# A helical minibinder against DnaA

The site on DnaA, the bacterial replication initiator, poses a problem of mixed chemistry. One helix presents alanine, tyrosine and leucine side chains right beside acidic and basic ones, so a binder has to find a way to sit against both kinds of surface at once. All the structures and outcomes described here come from model predictions, and none from experiment.

Target sequence: MNLKENKDKKPMEIILEEISKVTGVSKDLILSRSRKQDVADARMLFCYMARKEGYLQREIGDFVGLVHSRVSAAYYDVRLRKEKFRPLIGRLPGCGTGGV

Starting binder: MSETERLLERLKRKIEEYAKSGMSERRAKILLMMLVGYMVEQGVSKREILDFLESLAREHGENRKIKTLIKFAREYMEEEAAEAAAAQ

The two are predicted to dock like this:
């Protein structure tokens, strides 16, 4: 369920850039099919942050090149491993960290 | 069989399947969260799921893997409710 108006949401390209900065993983790698651990973790963090921003799983999947079930799995994987991701999330600009 | 009963039976089958498979605990937990989330979206109440998990835990009292997954599912549902309240 999308609880925010579209014009209130941070654009997914901006989320991507912010994730790229804090993880050190390039935007191109995050959008790629690379399965390297650091790249996959950055992609999962992107899916998590985009879902927290209010984007639908289908919208996120279209942007990042994943089917919606993999976006959902990424979201829950980040929640399961929140101790790993909390420092990265804390470095994101203007981030509300509620729900992690 | 009602939709609620069908989904609860699926939950039981999946927990049993995950416990018997070579699947990692991490992957089993992710899939379990996805299934529980889907059930709530389909209208199964959180209370119905929690009551079912409690009875399932009693049924499998000697199976540590199943009890671990059931405990995780219960804790996840409690955590989800607390986060929803805090977001208000």
């Amino acid at each position: 369920m999308n609880l925010k108006e579209n014009k209130d949401k941070k654009p997914m390209e901006i989320i991507l850039e912010e994730i790229s900065k804090v993880t050190g993983v390039s935007k191109d790698l995050i959008l790629s099919r690379s399965r390297k651990q650091d790249v996959a973790d950055a992609r999962m963090l992107f899916c998590y942050m985009a879902r927290k921003e209010g984007y639908l799983q289908r919208e996120i999947g279209d942007f990042v090149g994943l089917v919606h079930s993999r976006v959902s799995a990424a979201y829950y994987d980040v929640r399961l491993r929140k101790e790993k991701f909390r420092p990265l999330i804390g470095r994101l600009p203007g981030c509300g960290t509620g729900g992690v | 069989m009602s939709e609620t009963e069908r989904l609860l039976e699926r939950l039981k089958r999946k927990i049993e399947e995950y416990a018997k498979s070579g699947m990692s605990e991490r992957r089993a937990k992710i899939l379990l969260m996805m299934l529980v989330g889907y059930m709530v979206e389909q209208g199964v109440s959180k209370r119905e799921i929690l009551d079912f998990l409690e009875s399932l835990a009693r049924e499998h009292g000697e199976n540590r893997k199943i009890k671990t997954l059931i405990k995780f599912a219960r804790e996840y549902m409690e955590e989800e409710a607390a986060e929803a309240a805090a977001a208000q």

In the starting model, binder helix 2 lies against target Ala73, Tyr76, Asp77 and Leu80. Binder helix 4 adds nonpolar contacts and offers glutamates to target Arg79 and Lys82. Each trial is made from, and compared with, the best design so far, called the working design.

## Helix 2 opposite target Ala73

Trial 1 combines Ile30→Pro and Glu80→Asp in the binder. Ile30 rests against target Ala73 and Asp77, and Glu80 forms a salt bridge with target Arg79. Predicted binding is greatly weakened relative to the working design. The variant cannot be placed reliably on the target. Proline may disrupt helix 2, and the shorter aspartate may fall short of the arginine, but the two effects cannot be separated.

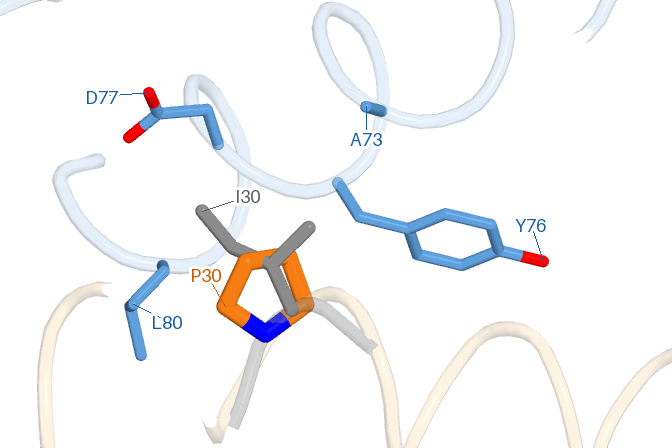
Binder Ile30→Pro is overlaid on the earlier pose near target Ala73, Tyr76, Asp77 and Leu80, with the old side chain gray, the new one orange and target residues blue. Throughout, dashed lines are the polar contacts of just the one model drawn; the description keeps to bonds found in a majority of the models.

Trial 2 pairs Ile30→Ser, at the same contact with target Ala73 and Asp77, with Glu83→Gln, which alters another binder salt bridge to target Arg79. With both in place, predicted binding falls sharply. Again no dependable pose emerges. Serine gives up nonpolar surface and glutamine gives up charge, and either loss could matter.

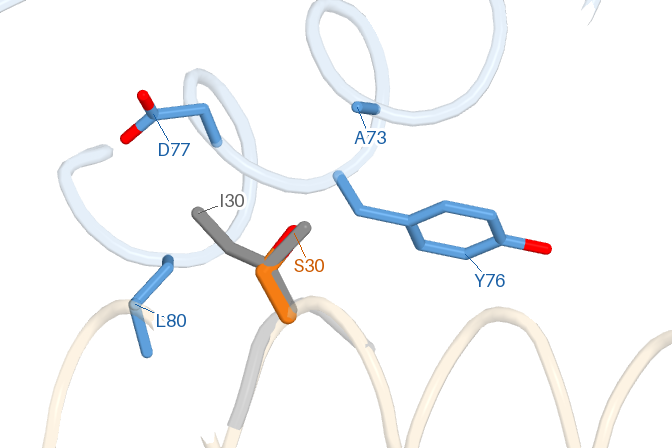
Binder Ile30→Ser is overlaid on the earlier pose beside target Ala73, Tyr76, Asp77 and Leu80.

Trial 3 makes Ile30→Val alone, removing one carbon from the binder side chain that meets target Ala73 and Asp77. This variant is predicted to bind the target more tightly. Val30 keeps both contacts and adds target Tyr76. Valine remains nonpolar and branched near the backbone, and its smaller size may let the helices nest better. It joins the working design.

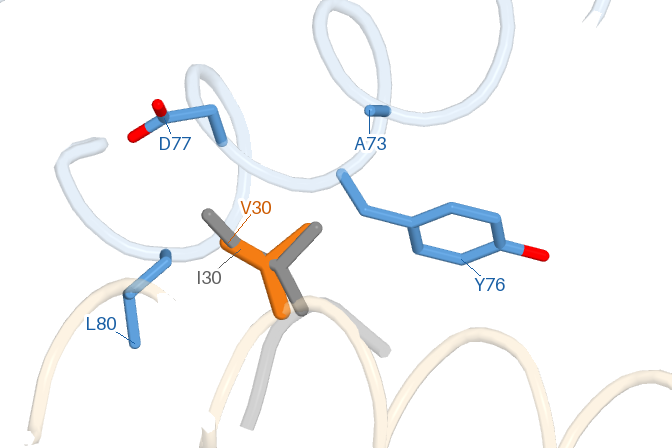
Binder Ile30→Val is shown with target Ala73, Tyr76, Asp77 and Leu80.

Trial 4 tries Val30→Leu, where the binder's valine touches target Ala73, Tyr76 and Asp77. Relative to the working design, this makes the modelled interaction much weaker. The binder's placement becomes uncertain. Leucine has the same formula as isoleucine but branches farther out, which suggests that shape matters here along with size.

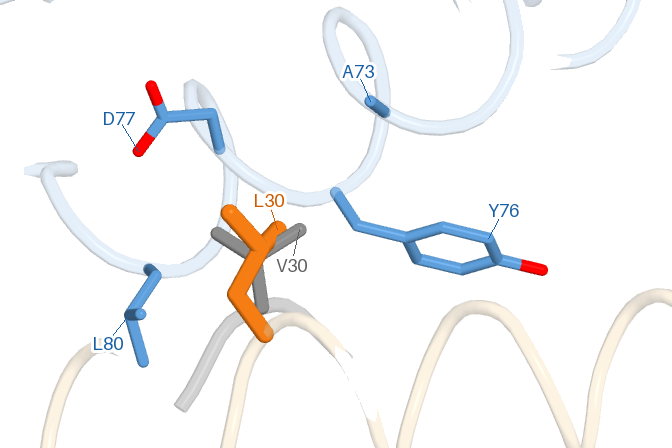
Binder Val30→Leu is shown with target Ala73, Tyr76, Asp77 and Leu80.

## Helix 1 and the surface around target Tyr76

Trial 5 makes Ala19→Gly in binder helix 1, where the alanine has no lasting contact with the target. The variant's predicted engagement remains about steady. Gly19 makes no lasting contact either, consistent with a position away from the interface. The substitution is not kept.

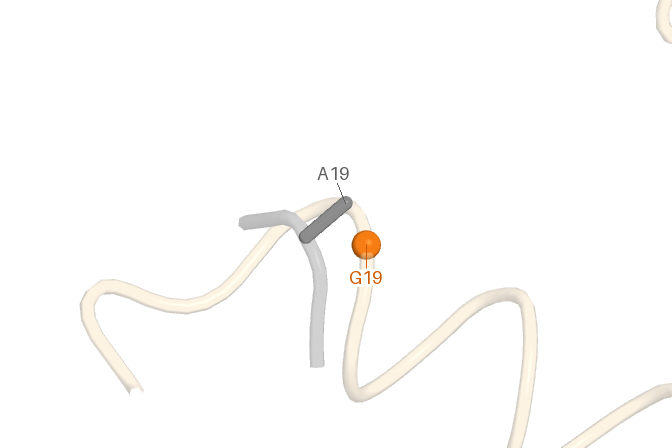
Binder Ala19→Gly is shown with no target residue near enough to draw.

Trial 6 combines Val30→Ile and Tyr76→Leu in the binder. Val30 touches target Ala73, Tyr76 and Asp77, while binder Tyr76 now only grazes target Tyr76 and Arg79. With both included, the binder is expected to underperform the working design. Ile30 loses the target tyrosine, and Leu76 only brushes target Arg79. Undoing trial 3 could account for the decline, so the leucine's own effect is unclear.

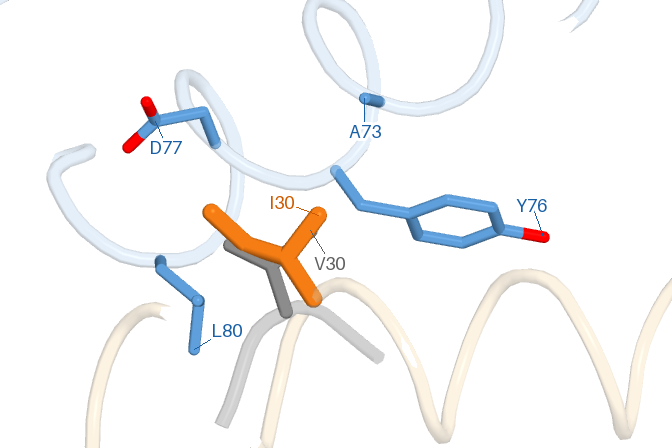
Binder Val30→Ile is shown with target Ala73, Tyr76, Asp77 and Leu80.

Trial 7 makes Met33→Arg, replacing a binder helix 2 side chain that lies against target Tyr76 and Leu80. Predicted binding is greatly weakened, and no trustworthy pose remains. The likely difficulty is that arginine brings a charge into a nonpolar contact, close to the like-charged target Arg79.

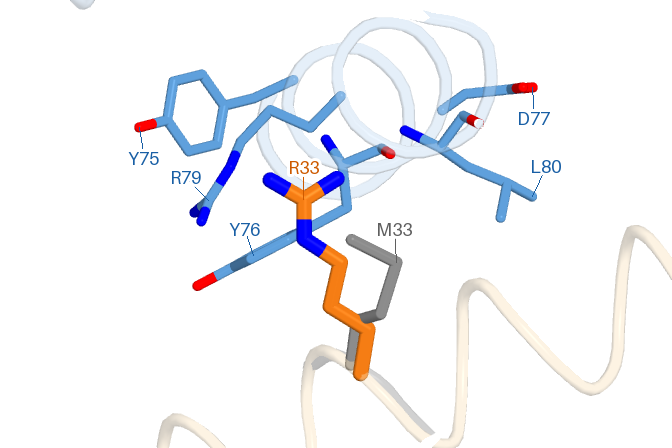
Binder Met33→Arg is overlaid on the earlier pose near target Tyr76, Arg79 and Leu80.

Trial 8 combines Ala19→Gly and Tyr76→Phe in the binder. Ala19 has no stable target contact, and the tyrosine only skims target Tyr76 and Arg79. With the pair in place, predicted binding rises. Phe76 settles against both target residues, while Gly19 stays out of contact. Since the glycine alone made little difference in trial 5, phenylalanine is the probable cause. Without a hydroxyl that needs water or a partner, the ring may sit closer. Both substitutions enter the working design.

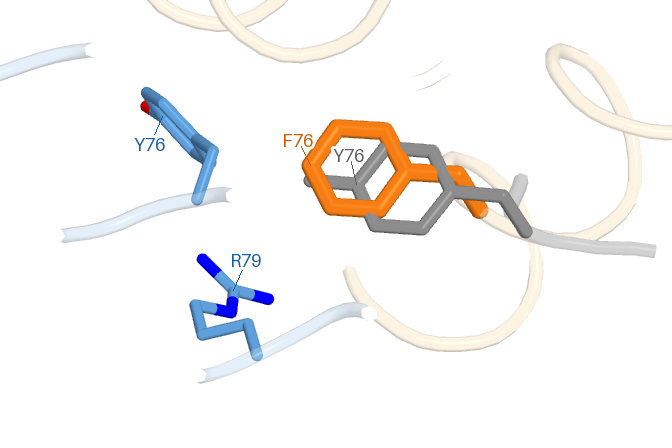
Binder Tyr76→Phe is shown with target Tyr76 and Arg79.

Trial 9 pairs Glu41→Asp with Phe76→Asp. Binder Glu41, on helix 2, forms a salt bridge with target Arg51, and binder Phe76 leans on target Tyr76 and Arg79. The variant is predicted to bind far more loosely. Asp41 has no lasting contact, probably because it is too short. Asp76 forms a salt bridge with target Arg79 but leaves the tyrosine, and binder Arg26 picks up target Leu80. These gains apparently do not make up for the combined losses.

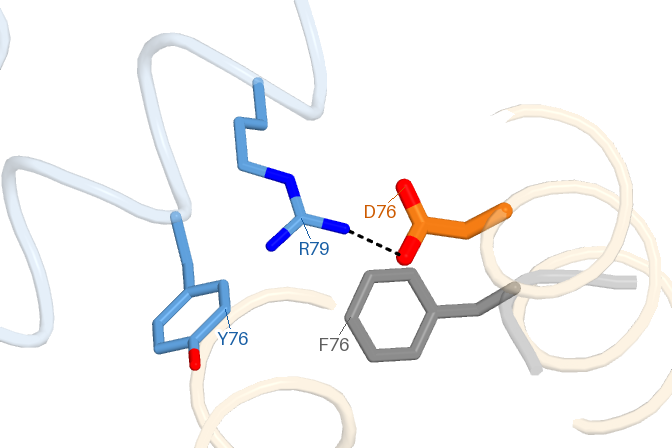
Binder Phe76→Asp is shown with target Tyr76 and Arg79.

Trial 10 combines Phe76→Asp with Glu80→Trp, changing the binder's ring against target Tyr76 and Arg79 and one of its salt bridges to Arg79. The modelled interaction becomes much weaker than that of the working design. Asp76 again pairs with target Arg79, and Trp80 lies against that arginine. Trials 9 and 10 both lose the ring contact with target Tyr76, making it a plausible shared cause, though neither isolates it.

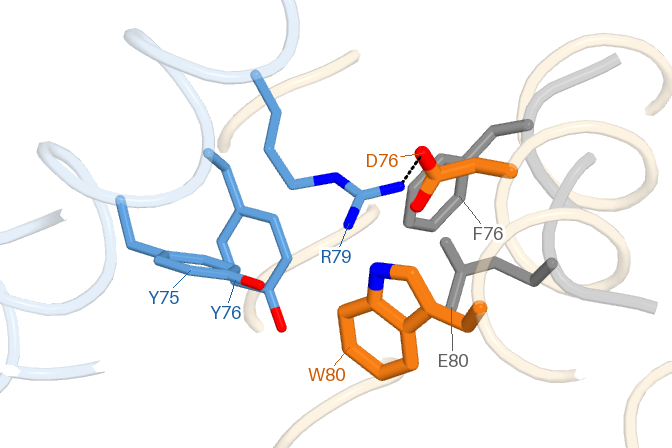
Binder Phe76→Asp and Glu80→Trp are shown with target Tyr75, Tyr76 and Arg79.

Trial 11 makes Met33→Val, where the binder's methionine now rests on target Tyr76. Predicted engagement fades markedly. The pose shifts, and Val33 touches target Ser72, Ala73 and Tyr76, so a broader set of neighbors need not mean a better fit. Methionine's long, flexible chain may hold the helices in an arrangement that short, branched valine cannot.

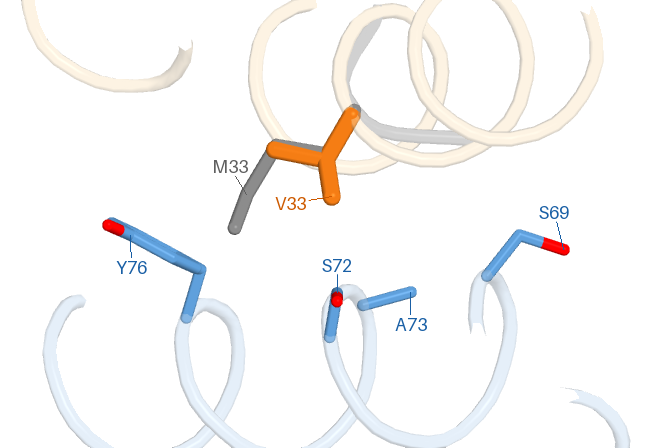
Binder Met33→Val is shown with target Ser69, Ser72, Ala73 and Tyr76, with the old binder overlaid on the new pose.

## The charged rim and neighboring side chains

Trial 12 combines Arg26→Trp and Val30→Tyr on binder helix 2. Arg26 forms a salt bridge with target Asp77 and lies against target Arg81 despite their like charges, while Val30 touches target Ala73, Tyr76 and Asp77. With both included, the binder is expected to fall far behind the working design. It has no well-defined placement. Removing the salt bridge could be responsible, as could crowding a position where leucine already fared poorly.

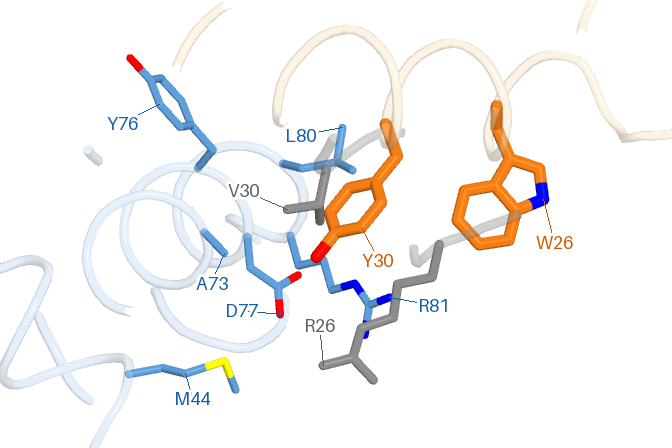
Binder Arg26→Trp and Val30→Tyr are shown with target Ala73, Tyr76, Asp77, Leu80 and Arg81.

Trial 13 pairs Met33→Ser with Glu80→Gln. Binder Met33 contacts target Tyr76, and binder Glu80 pairs with target Arg79. Predicted binding is greatly weakened. Ser33 still touches the tyrosine, and Gln80 makes a hydrogen bond to the arginine. Both partners are retained, but a smaller nonpolar surface and the loss of a charge pair may each make the contact less valuable.

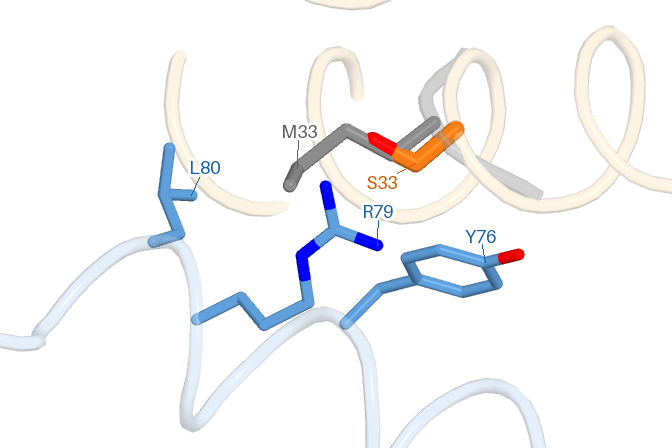
Binder Met33→Ser is shown with target Tyr76, Arg79 and Leu80.

Trial 14 makes Arg26→Asp alone, reversing the charge of the binder residue that bridges to target Asp77 and adjoins target Arg81. With it in place, predicted binding falls steeply. Asp26 touches only target Leu80, which binder Met33 also reaches. Although the acid removes the like-charge pairing with target Arg81, it forms no salt bridge there. The long, positive side chain that reaches target Asp77 appears to be worth much more.

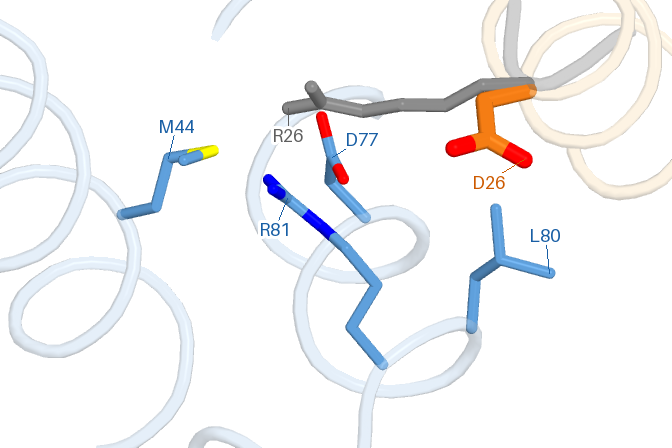
Binder Arg26→Asp is shown with target Met44, Asp77, Leu80 and Arg81.

Trial 15 combines Lys29→Leu and Glu41→Val. Binder Lys29 lies along target Leu80, and binder Glu41 pairs with target Arg51. The variant is predicted to bind much more loosely. Leu29 keeps the leucine contact, but Val41 has no regular partner. On binder helix 4, Phe76 takes over from Phe72 against target Leu80, and Glu83 gains a salt bridge with target Lys82. Losing the bridge to target Arg51 is a reasonable suspect, as in trial 9, but another substitution accompanies it each time.

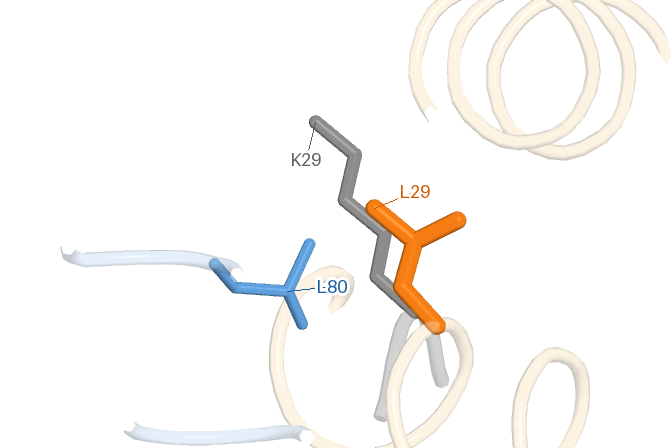
Binder Lys29→Leu is shown with target Leu80.

Trial 16 pairs Arg26→Gln with Arg27→Met. Binder Arg26 meets target Asp77 and Arg81, while binder Arg27 makes only a glancing contact with target Ala73. Together the substitutions make the modelled interaction much weaker. Gln26 touches target Leu80 instead of its former partners, and Met27 has no lasting contact. The result fits the need for a bridge to target Asp77 suggested by trial 14, although position 27 may contribute too.

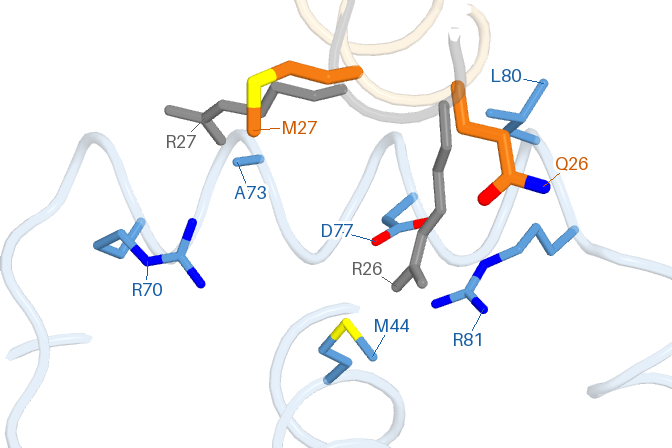
Binder Arg26→Gln and Arg27→Met are shown with target Arg70, Ala73, Asp77, Leu80 and Arg81.

Trial 17 combines Arg27→Asn and Met34→Ile. Binder Arg27 brushes target Ala73, and binder Met34 spans target Ser72, Ala73 and Tyr76. Predicted engagement fades strongly. Asn27 makes no stable contact, and Ile34 keeps the alanine and tyrosine but loses the serine. A branched side chain may follow this surface less well than methionine does.

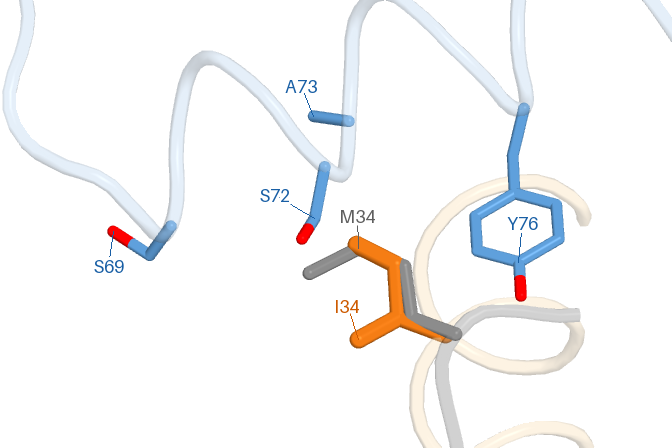
Binder Met34→Ile is shown with target Ser69, Ser72, Ala73 and Tyr76.

Trial 18 pairs Arg27→Met with Met34→Ile, again changing the binder's light touch on target Ala73 and its contact across Ser72, Ala73 and Tyr76. With these included, the binder is expected to underperform the working design by a wide margin. Met27 is out of contact and Ile34 again misses target Ser72, while binder Met33 gains target Leu80. The recurring isoleucine may be the cause, but both variants also remove Arg27.

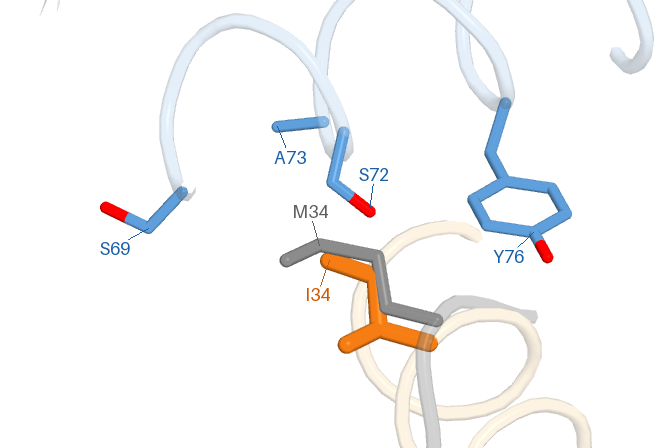
Binder Met34→Ile from trial 18 is shown with target Ser69, Ser72, Ala73 and Tyr76.

## Helices 1 and 2 outside the contact surface

Trial 19 combines Lys20→Arg in binder helix 1 with Leu32→Val in binder helix 2. Neither original residue has a lasting target contact. Predicted binding is improved relative to the working design. The new residues also stay out of contact, but neighboring binder Met33 now reaches target Leu80. That contact also appears in variants that fared poorly, so it does not explain the gain by itself. A subtle adjustment within the binder is possible, and neither substitution can be credited alone. Both are kept.

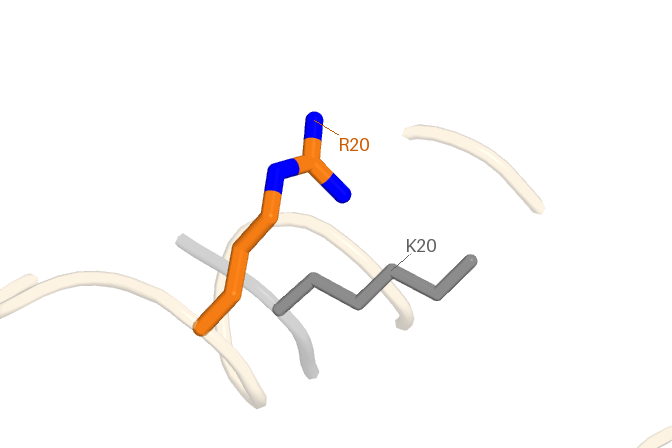
Binder Lys20→Arg is shown with no target residue near enough to draw.

## What the target asks of a binder

The best design overall is the one from trial 19, carrying Ala19→Gly, Lys20→Arg, Ile30→Val, Leu32→Val and Tyr76→Phe. It is predicted to bind far better than the starting design, and its interface is modelled with confidence.

Final binder: MSETERLLERLKRKIEEYGRSGMSERRAKVLVMMLVGYMVEQGVSKREILDFLESLAREHGENRKIKTLIKFAREFMEEEAAEAAAAQ

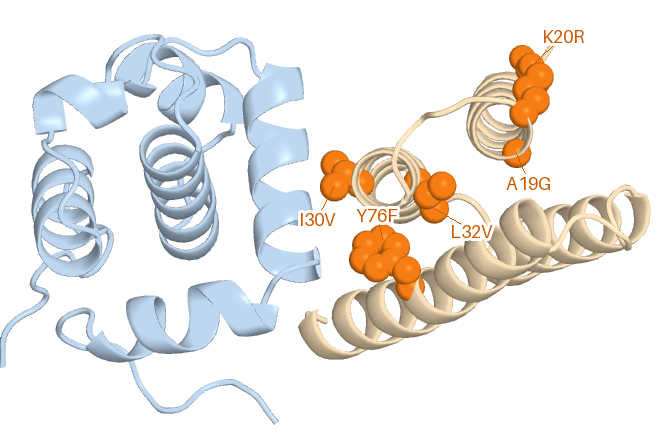
The final complex shows the target in pale blue and the binder in pale orange, with side chains that differ from the start as orange spheres.

The predictions favor a closely fitted nonpolar center around target Ala73, Tyr76 and Leu80. Binder position 30 does best with a small, branched valine, and position 76 with a phenylalanine ring against target Tyr76. Flexible methionines are favored at binder positions 33 and 34, with firmer evidence for 33, which was changed alone. Binder Lys29 and Phe72 complete the cover over target Leu80.

Around that center, the predictions favor long side chains of complementary charge. The clearest case is binder Arg26 opposite target Asp77. Binder Glu41 pairs with target Arg51, and binder Glu79, Glu80 and Glu83 gather around target Arg79. Support for these acids is less direct, since Glu79 was never varied and the others changed only alongside a second substitution.

The predictions argue against extra bulk at binder position 30, a charged or short side chain at 33, and an acid at 26. More tentatively, they disfavor proline or serine at 30, trading the ring at 76 for a salt bridge, and shortening or neutralizing the glutamates at the rim.